Antibody variants against a glutaredoxin family protein

The target is a glutaredoxin family protein from Cystobacterineae: MKVDIYSKPSCSLCDEAIDVVERVRARIPFELRIISILEDPAAMMAWRYDIPVVVMDGEPAFKHRVDEAAFEARLRRG

The starting antibody Fv, numbered sequentially along each chain, is: VH: QVQLVQSGAEVKKPGASVKVSCKASGYTFTSHYMHWVRQAPGQGLEWMGYINTKRGETKYNEKFKGKATMTSDTSASTAYMELSSLRSDDTAVYYCARKDDYTSGYDYWGQGTTVTVSS VL: DIVMTQSPSTLSASVGDRVTITCKASQSVFITLAWYQQKPGKAPKLLISDVSKLQSGVPSRFSGSGSGTEFTLTISSLQPDDFATYFCQQEMVEPFTFGQGTKLEIK

Co-folded model of the target and the binder:
């Protein structure tokens, strides 16, 4: 399972989502990348007002906030 | 009624240090990063860096690394910036400014703290 | 560092005039650009975020446009309260640099 989190610098809501994902990752290993939309023009155009966006195996799964139970459930289906 | 209230003006001699405070009210202090911006007399604005107010993690403009130290006290809802080894060219107004997660710019600013370095 | 160059540095205008201030970036900042107004002895006030998004409480005579490397702030009918210094700022690449400012003076 590959998980990408689209974020940007000085984003408190992004930090909260990363905390949730890392908390689950401590129990269930997966590949994690944190990607700044400042470095990704397509993501900037698509998601600048939706960040943080959590993408799981190429599929957008969460926007703004991450529910820990829902994230773990999606991860286990995967 | 978001408000950022900074500490008062300071007059310092070269080589001294100063710690500027920025007390936040009207919002959850840890829900927004705090940026610091300076303005030398008669000049424009310079971005100095930011602090994650919840975690204390910082990012500095390279120009101010070693000069500025940013900290926060979550129990007091206050951000701080300390300037060390003051020189006359550190004379400026120093602002704290609140960052919105989604849009460019800082939506709320402190009133500014004038730091004057003279011998 | 991205250099933000404003023009003109000083602009003299009369009440009722349409004025335009330009901000040019040394490389693309896409749409991550803000405009501020600053009066003497006061903190900057955010007018416009993301090139064209007007902040709450800012009069509709202010507008912004542009993308990439060139941006404009327009005041459609200048009012006495608008005489101030205006700054642009990019937030694409750290350090998040400001333009040098444009002083708008009464003619």
């Amino acid at each position: 399972m590959k998980v990408d989190i689209y974020s940007k610098p000085s984003c408190s809501l992004c930090d909260e989502a990363i905390d949730v994902v890392e908390r689950v990752r401590a129990r269930i290993p997966f590949e994690l990348r944190i990607i700044s939309i400042l470095e990704d023009p397509a993501a900037m155009m698509a998601w600048r007002y939706d960040i943080p966006v959590v993408v799981m195996d190429g599929e957008p799964a969460f926007k703004h906030r991450v529910d820990e139970a829902a994230f773990e459930a999606r991860l286990r289906r995967g | 009624q978001v408000q950022l209230v900074q500490s008062g003006a300071e007059v310092k001699k070269p080589g001294a240090s100063v710690k500027v405070s920025c007390k936040a009210s009207g919002y959850t202090f840890t829900s927004h990063y705090m940026h610091w911006v300076r303005q030398a007399p008669g000049q424009g604005l310079e971005w100095m860096g930011y602090i994650n107010t919840k975690r204390g993690e910082t990012k500095y403009n390279e120009k101010f690394k070693g000069k500025a130290t940013m900290t926060s006290d979550t129990s007091a809802s206050t951000a701080y910036m300390e300037l060390s080894s003051l020189r006359s060219d550190d004379t400026a107004v120093y602002y704290c400014a609140r960052k919105d997660d989604y849009t460019s710019g800082y939506d709320y600013w402190g009133q500014g703290t004038t730091v004057t370095v003279s011998s | 560092d991205i250099v933000m160059t404003q023009s003109p540095s000083t602009l003299s205008a009369s009440v009722g005039d349409r004025v335009t201030i330009t901000c040019k970036a040394s490389q693309s900042v896409f749409i991550t650009l803000a405009w501020y107004q600053q009066k003497p002895g006061k903190a900057p006030k955010l007018l416009i975020s993301d090139v064209s998004k007007l902040q709450s409480g800012v009069p509709s005579r202010f507008s912004g446009s542009g993308s990439g490397t060139e941006f404009t702030l327009t005041i459609s009918s200048l009012q006495p309260d608008d005489f101030a210094t205006y700054f642009c700022q990019q937030e694409m690449v750290e350090p998040f640099t400001f333009g040098q400012g444009t002083k708008l003076e009464i003619k």

All structures and binding effects here are computed, and only experiments could confirm them.

Problem: What does heavy Y106F, which removes a hydroxyl from CDR-H3, do to binding?

Solution: Predicted affinity is about the same, so the starting design remains the running best. Neither ring makes lasting contact with the target, which may be why the hydroxyl is dispensable. Elsewhere, the backbone of heavy His32 loses a hydrogen bond to target Ser12 at no apparent cost.

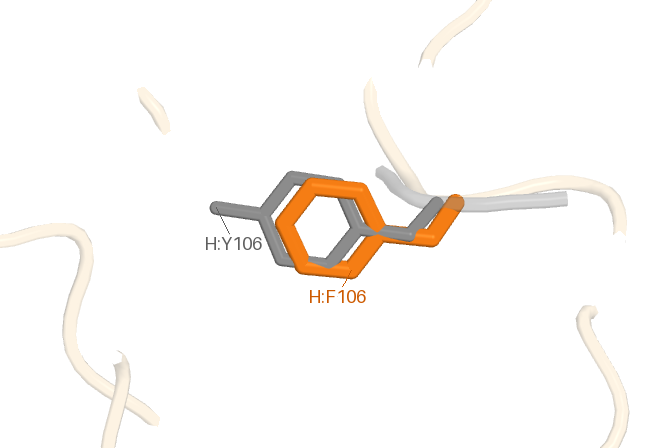
Heavy Y106F is shown with the old side chain gray and the new one orange; target residues, blue in close-ups, are too distant to appear here. Here and below, any dashes link polar atoms that lie close in one sampled model; only those that persist from model to model count as bonds in the text.

Problem: How does heavy Y33K, a lysine in place of a CDR-H1 ring, fare?

Solution: This mutant is predicted to bind worse and is set aside. Heavy Tyr33 lies against target Ser10, Cys11, Ser12 and Asp15 and hydrogen-bonds to that aspartate. The lysine mutant cannot be placed reliably, but a flexible chain is plausibly a poor substitute for that broad surface.

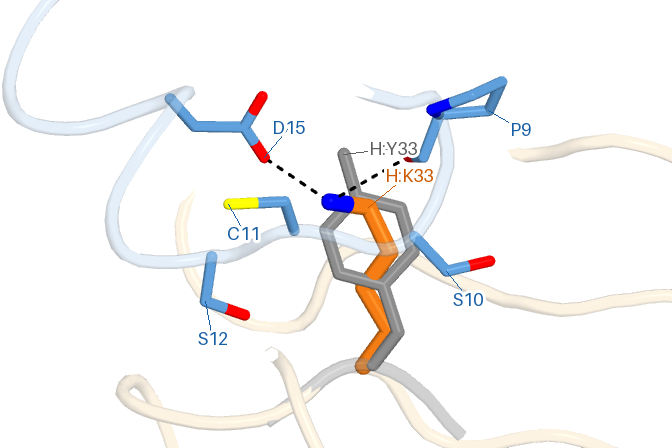
Heavy Y33K is shown with target Pro9, Ser10, Cys11, Ser12 and Asp15.

Problem: What happens when light T32V swaps a hydroxyl for a methyl in CDR-L1?

Solution: The predicted effect is positive, and this becomes the running best. Light Thr32 only grazes target Met44, whereas valine rests against target Arg48, probably suiting the nonpolar stem of that arginine. Light Ile31 eases off the same residue, the backbone of heavy Tyr102 gains a hydrogen bond to it, and light Met92 reaches target Met44.

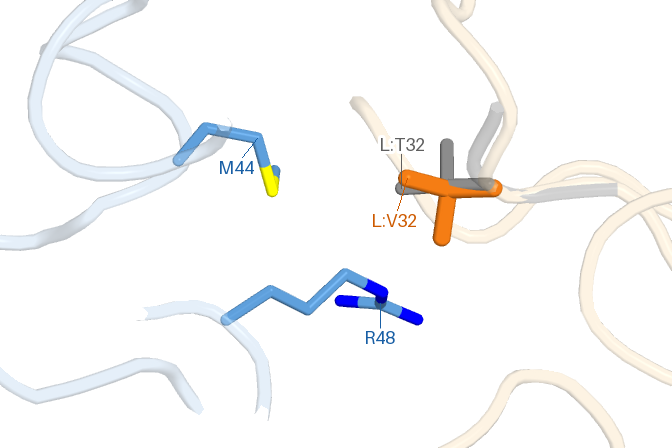
Light T32V is shown with target Met44 and Arg48.

Problem: What follows from heavy D101S, which puts a small neutral residue in CDR-H3?

Solution: A large predicted loss follows, so aspartate stays. Heavy Asp101 sits against target Cys11 and Ser12, hydrogen-bonds to the backbone of target Ser12 and Leu13, and bonds to target Lys8 through its own backbone. Carboxylates suit the exposed amide groups at the start of a helix, which may be what serine cannot match, although the mutant gives no trustworthy structure to check.

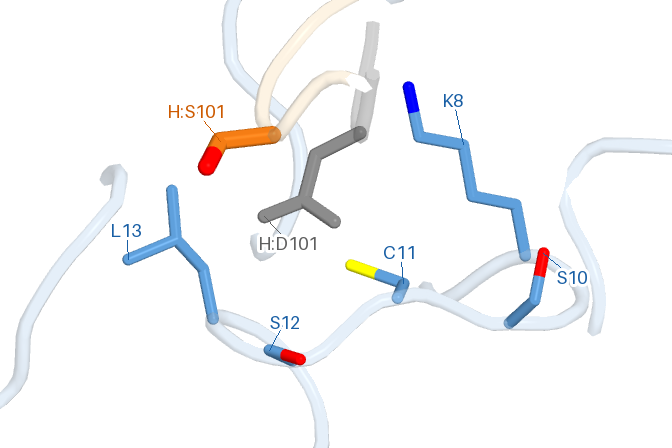
Heavy D101S is shown with target Lys8 and Ser10 through Leu13.

Problem: How does light I31Q, a polar substitution in CDR-L1, compare?

Solution: Predicted affinity is lower, and the edit is dropped. Light Ile31 only brushes target Arg48 and Tyr49, while glutamine settles against the arginine, and light Val32 and Asp50 also gain contacts. However, heavy Tyr102 loses its packing against target Tyr49 and its hydrogen bonds with target Arg48 and Ile51, which may outweigh those additions.

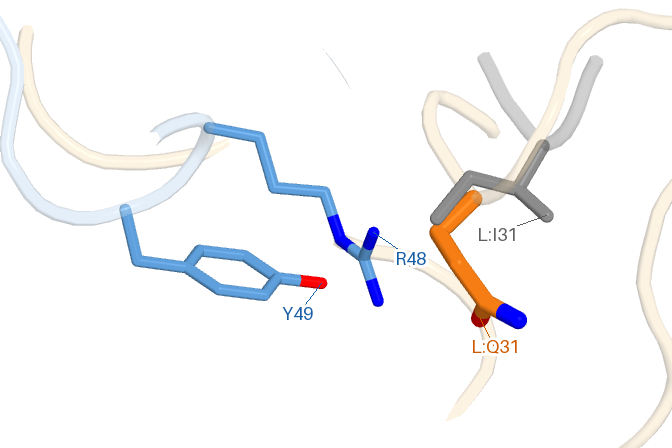
Light I31Q is shown with target Arg48 and Tyr49.

Problem: What does exchanging positive residues in CDR-H2 with heavy R55K do?

Solution: It is predicted to be tolerated, leaving the running best unchanged. Either residue forms a salt bridge with target Asp19, suggesting that charge matters more than shape here. Heavy Thr103 gains contact with target Tyr49, while light Val32 and Met92 lose some packing.

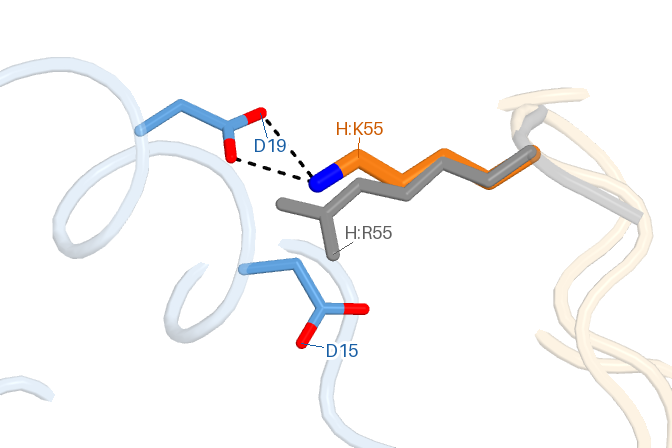
Heavy R55K is shown with target Asp15 and Asp19.

Problem: What is the joint effect of heavy T103R + light F96Y, in CDR-H3 and CDR-L3?

Solution: The pair is predicted to be advantageous, and both edits are carried forward. Heavy Arg103, like the threonine before it, only skims target Arg48 and Tyr49. Light Tyr96 just reaches target Pro9, where phenylalanine has no persistent contact. These faint contacts do not explain the result, and neither edit can be credited alone.

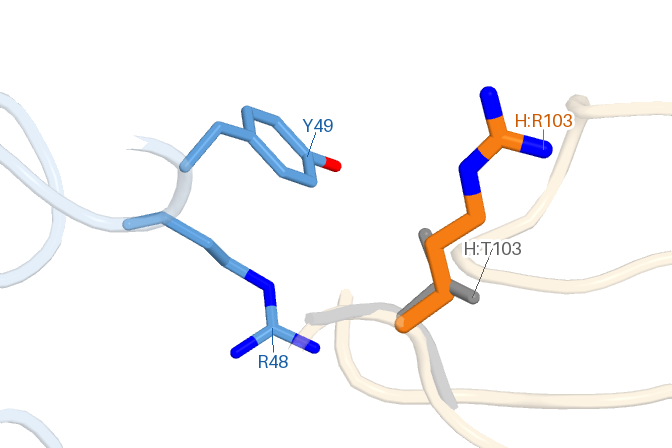
Heavy T103R is shown with target Arg48 and Tyr49.

Problem: What comes of placing a ring in CDR-H2 with heavy N52H?

Solution: The predicted effect is negative, so asparagine is kept. Both residues hydrogen-bond to target Asp15, and histidine also presses against it. The contacts offer no clear reason for the decline, though the bulkier ring may fit less comfortably.

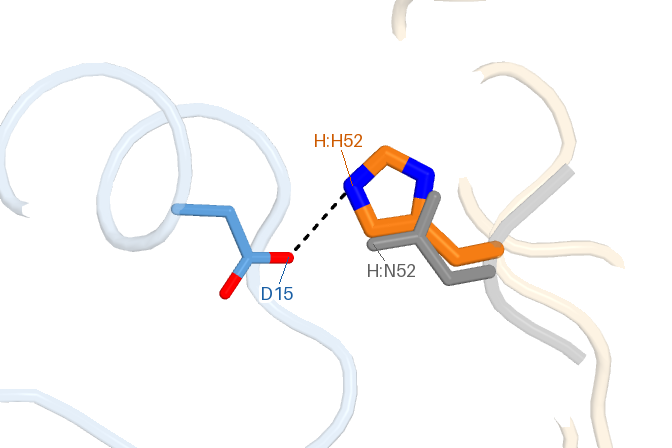
Heavy N52H is shown with target Asp15.

Problem: How does light F30I, trading a CDR-L1 ring for a branched chain, perform?

Solution: Predicted binding is essentially unchanged, and the running best stands. Light Phe30 leans on target Met44, while isoleucine meets target Pro41 instead, and light Ile31 regains its packing against target Arg48. This nonpolar helical patch seems to accept either hydrophobic shape.

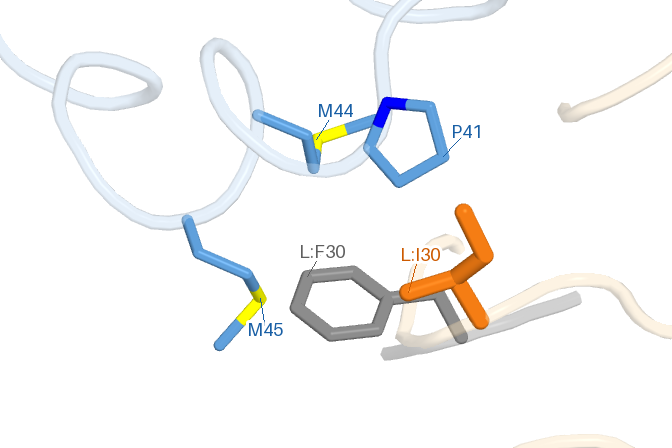
Light F30I is shown with target Pro41, Met44 and Met45.

Problem: What happens when heavy S104D adds a negative charge to CDR-H3?

Solution: The mutant is predicted to bind far better and becomes the running best. Serine hardly reaches target Arg48, but aspartate forms a salt bridge with it, the likely source of the improvement. Light Ile31 also gains packing and a backbone hydrogen bond to that arginine, while the backbone of heavy Tyr102 switches partners from target Arg48 to target Lys8.

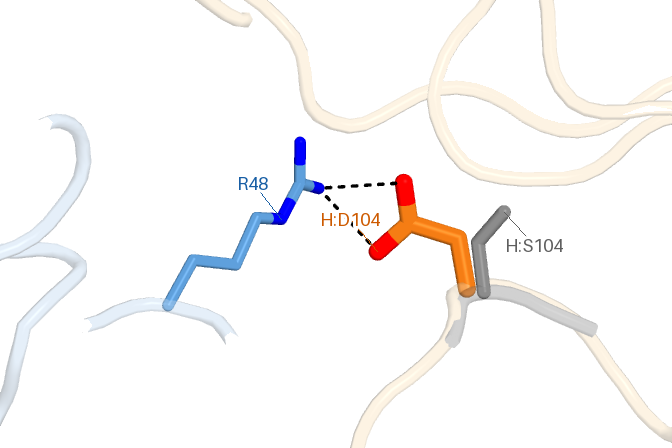
Heavy S104D is shown with target Arg48.

Problem: What does reversing a charge in CDR-H2 with heavy E57R bring?

Solution: It brings a predicted gain, and the edit joins the running best. Glutamate has no stable partner on the target, whereas arginine forms a salt bridge with target Asp15. Heavy Lys54 and Arg55 now pair with target Glu16 as well, although heavy Tyr50 leaves target Ser10. A more positive loop appears to complement this acidic helix.

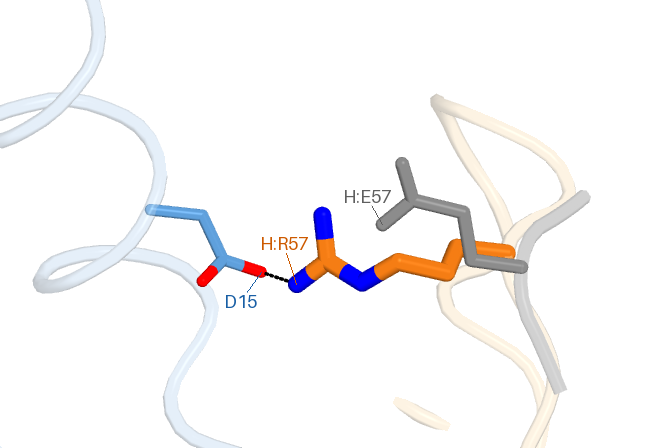
Heavy E57R is shown with target Asp15.

Problem: How does heavy Y33S + Y102A, with smaller residues in CDR-H1 and CDR-H3, compare?

Solution: Predicted affinity is far lower, and both tyrosines stay. Heavy Tyr33 covers target Ser10 through Ser12 and Asp15. Heavy Tyr102 nestles among target Leu13, Tyr49, Asp50 and Ile51, with hydrogen bonds to target Lys8, His64 and the Ile51 backbone. The mutant has no dependable modelled arrangement. Removing both rings probably strips away much of the interface, but their shares cannot be separated.

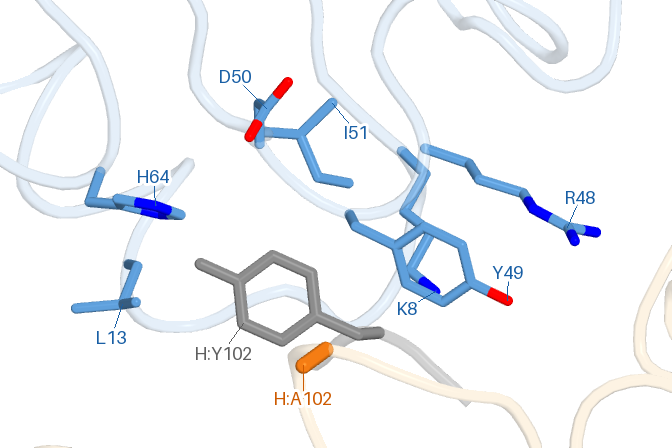
Heavy Y102A is shown with target Lys8, Leu13, Arg48 through Ile51, and His64.

Problem: What results from heavy H32L + D101T, in the same two loops?

Solution: The combination is predicted to be damaging and is not kept. Heavy residue 32 only grazes target Ser12 in either form. Heavy Thr101 touches target Leu13 but lacks the aspartate's hydrogen bonds, and heavy Tyr102 loses contact with that leucine. The missing bonds are a plausible cause, consistent with heavy D101S, though a contribution from heavy H32L cannot be excluded.

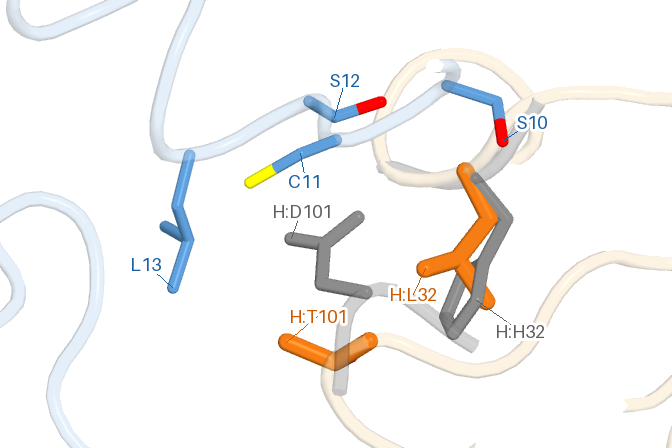
Heavy H32L + D101T is shown with target Ser10, Cys11, Ser12 and Leu13.

Problem: What does a larger ring in CDR-L3, from light Y96W, do?

Solution: The predicted effect is neutral, so tyrosine remains. Tryptophan rests against target Pro9, which tyrosine scarcely reaches. Heavy Tyr33 adds a backbone hydrogen bond to target Ser12, and heavy Tyr50 replaces heavy Lys99 against target Ser10. Extra contact need not mean higher predicted affinity.

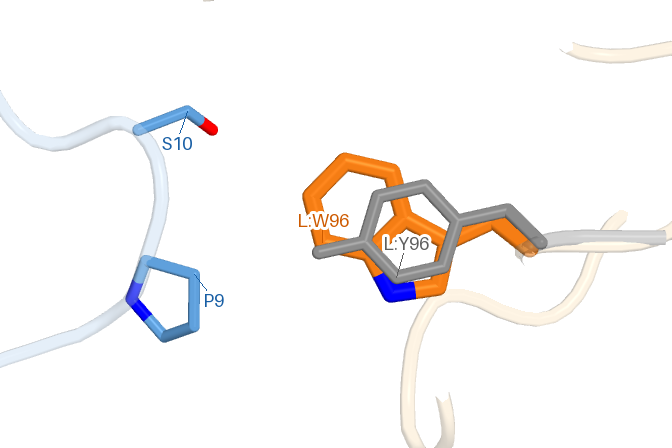
Light Y96W is shown with target Pro9 and Ser10.

Problem: What happens when light I31E adds a negative charge to CDR-L1?

Solution: This mutant is predicted to bind far worse, and isoleucine is retained. Glutamate forms a salt bridge with target Arg48 in place of the isoleucine's backbone hydrogen bond. Across the interface, heavy Lys54 and Arg55 lose their bridges to target Glu16. Since heavy Asp104 already pairs with target Arg48, another acid may add little while shifting the antibody. Glutamine at this position also disturbs heavy chain contacts.

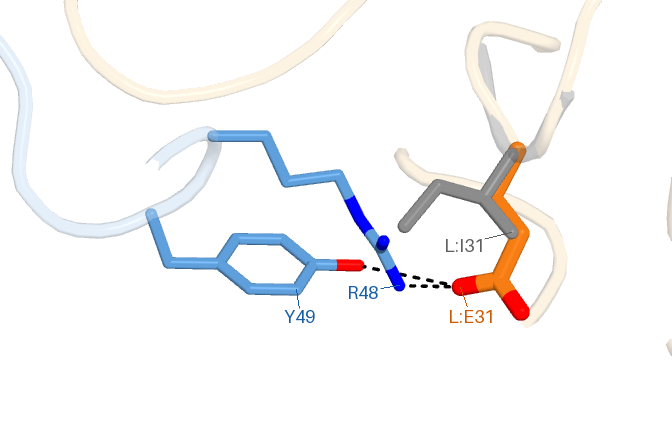
Light I31E is shown with target Arg48 and Tyr49, with the old binder laid onto the new pose.

Problem: How does heavy D101L, a nonpolar residue of similar shape in CDR-H3, fare?

Solution: The predicted effect is strongly negative, and the running best is unchanged. Leucine lies against target Leu13 but makes none of the aspartate's hydrogen bonds. The bond from heavy His35 to target Ser10 and the bridges to target Glu16 also vanish, and new contacts, including a bridge from heavy Asp104 to target Lys8, do not compensate. Alongside serine and threonine, this suggests the site depends on the carboxylate.

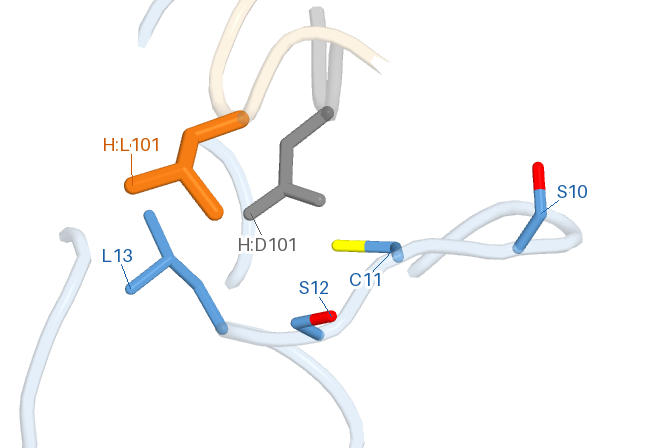
Heavy D101L is shown with target Ser10, Cys11, Ser12 and Leu13.

The best design overall carries heavy E57R + T103R + S104D and light T32V + F96Y, and is predicted to bind far better than the start: VH: QVQLVQSGAEVKKPGASVKVSCKASGYTFTSHYMHWVRQAPGQGLEWMGYINTKRGRTKYNEKFKGKATMTSDTSASTAYMELSSLRSDDTAVYYCARKDDYRDGYDYWGQGTTVTVSS VL: DIVMTQSPSTLSASVGDRVTITCKASQSVFIVLAWYQQKPGKAPKLLISDVSKLQSGVPSRFSGSGSGTEFTLTISSLQPDDFATYFCQQEMVEPYTFGQGTKLEIK

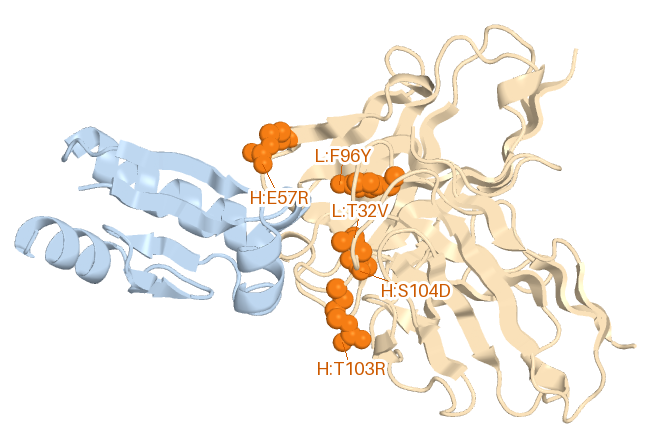
The final complex is shown with the target pale blue, the binder pale orange and the side chains that differ from the start as orange spheres.

The predictions favor an interface built on heavy Asp101, bonded to the backbone of target Ser12 and Leu13, and on the broad, hydrogen-bonding rings of heavy Tyr33 and Tyr102. Around that core they favor complementary charges: positive residues at heavy 54, 55 and 57 facing target Asp15, Glu16 and Asp19, and aspartate at heavy 104 facing target Arg48. Hydrophobic side chains suit light 30 to 32, near target Met44 and Arg48. Heavy Arg103 and light Tyr96 are supported only as a pair.

The predictions argue against replacing heavy Asp101 with a neutral residue, giving up the core rings, putting histidine at heavy 52, or placing glutamine or glutamate at light 31. A new contact, even a salt bridge, has to be weighed against what it disturbs elsewhere.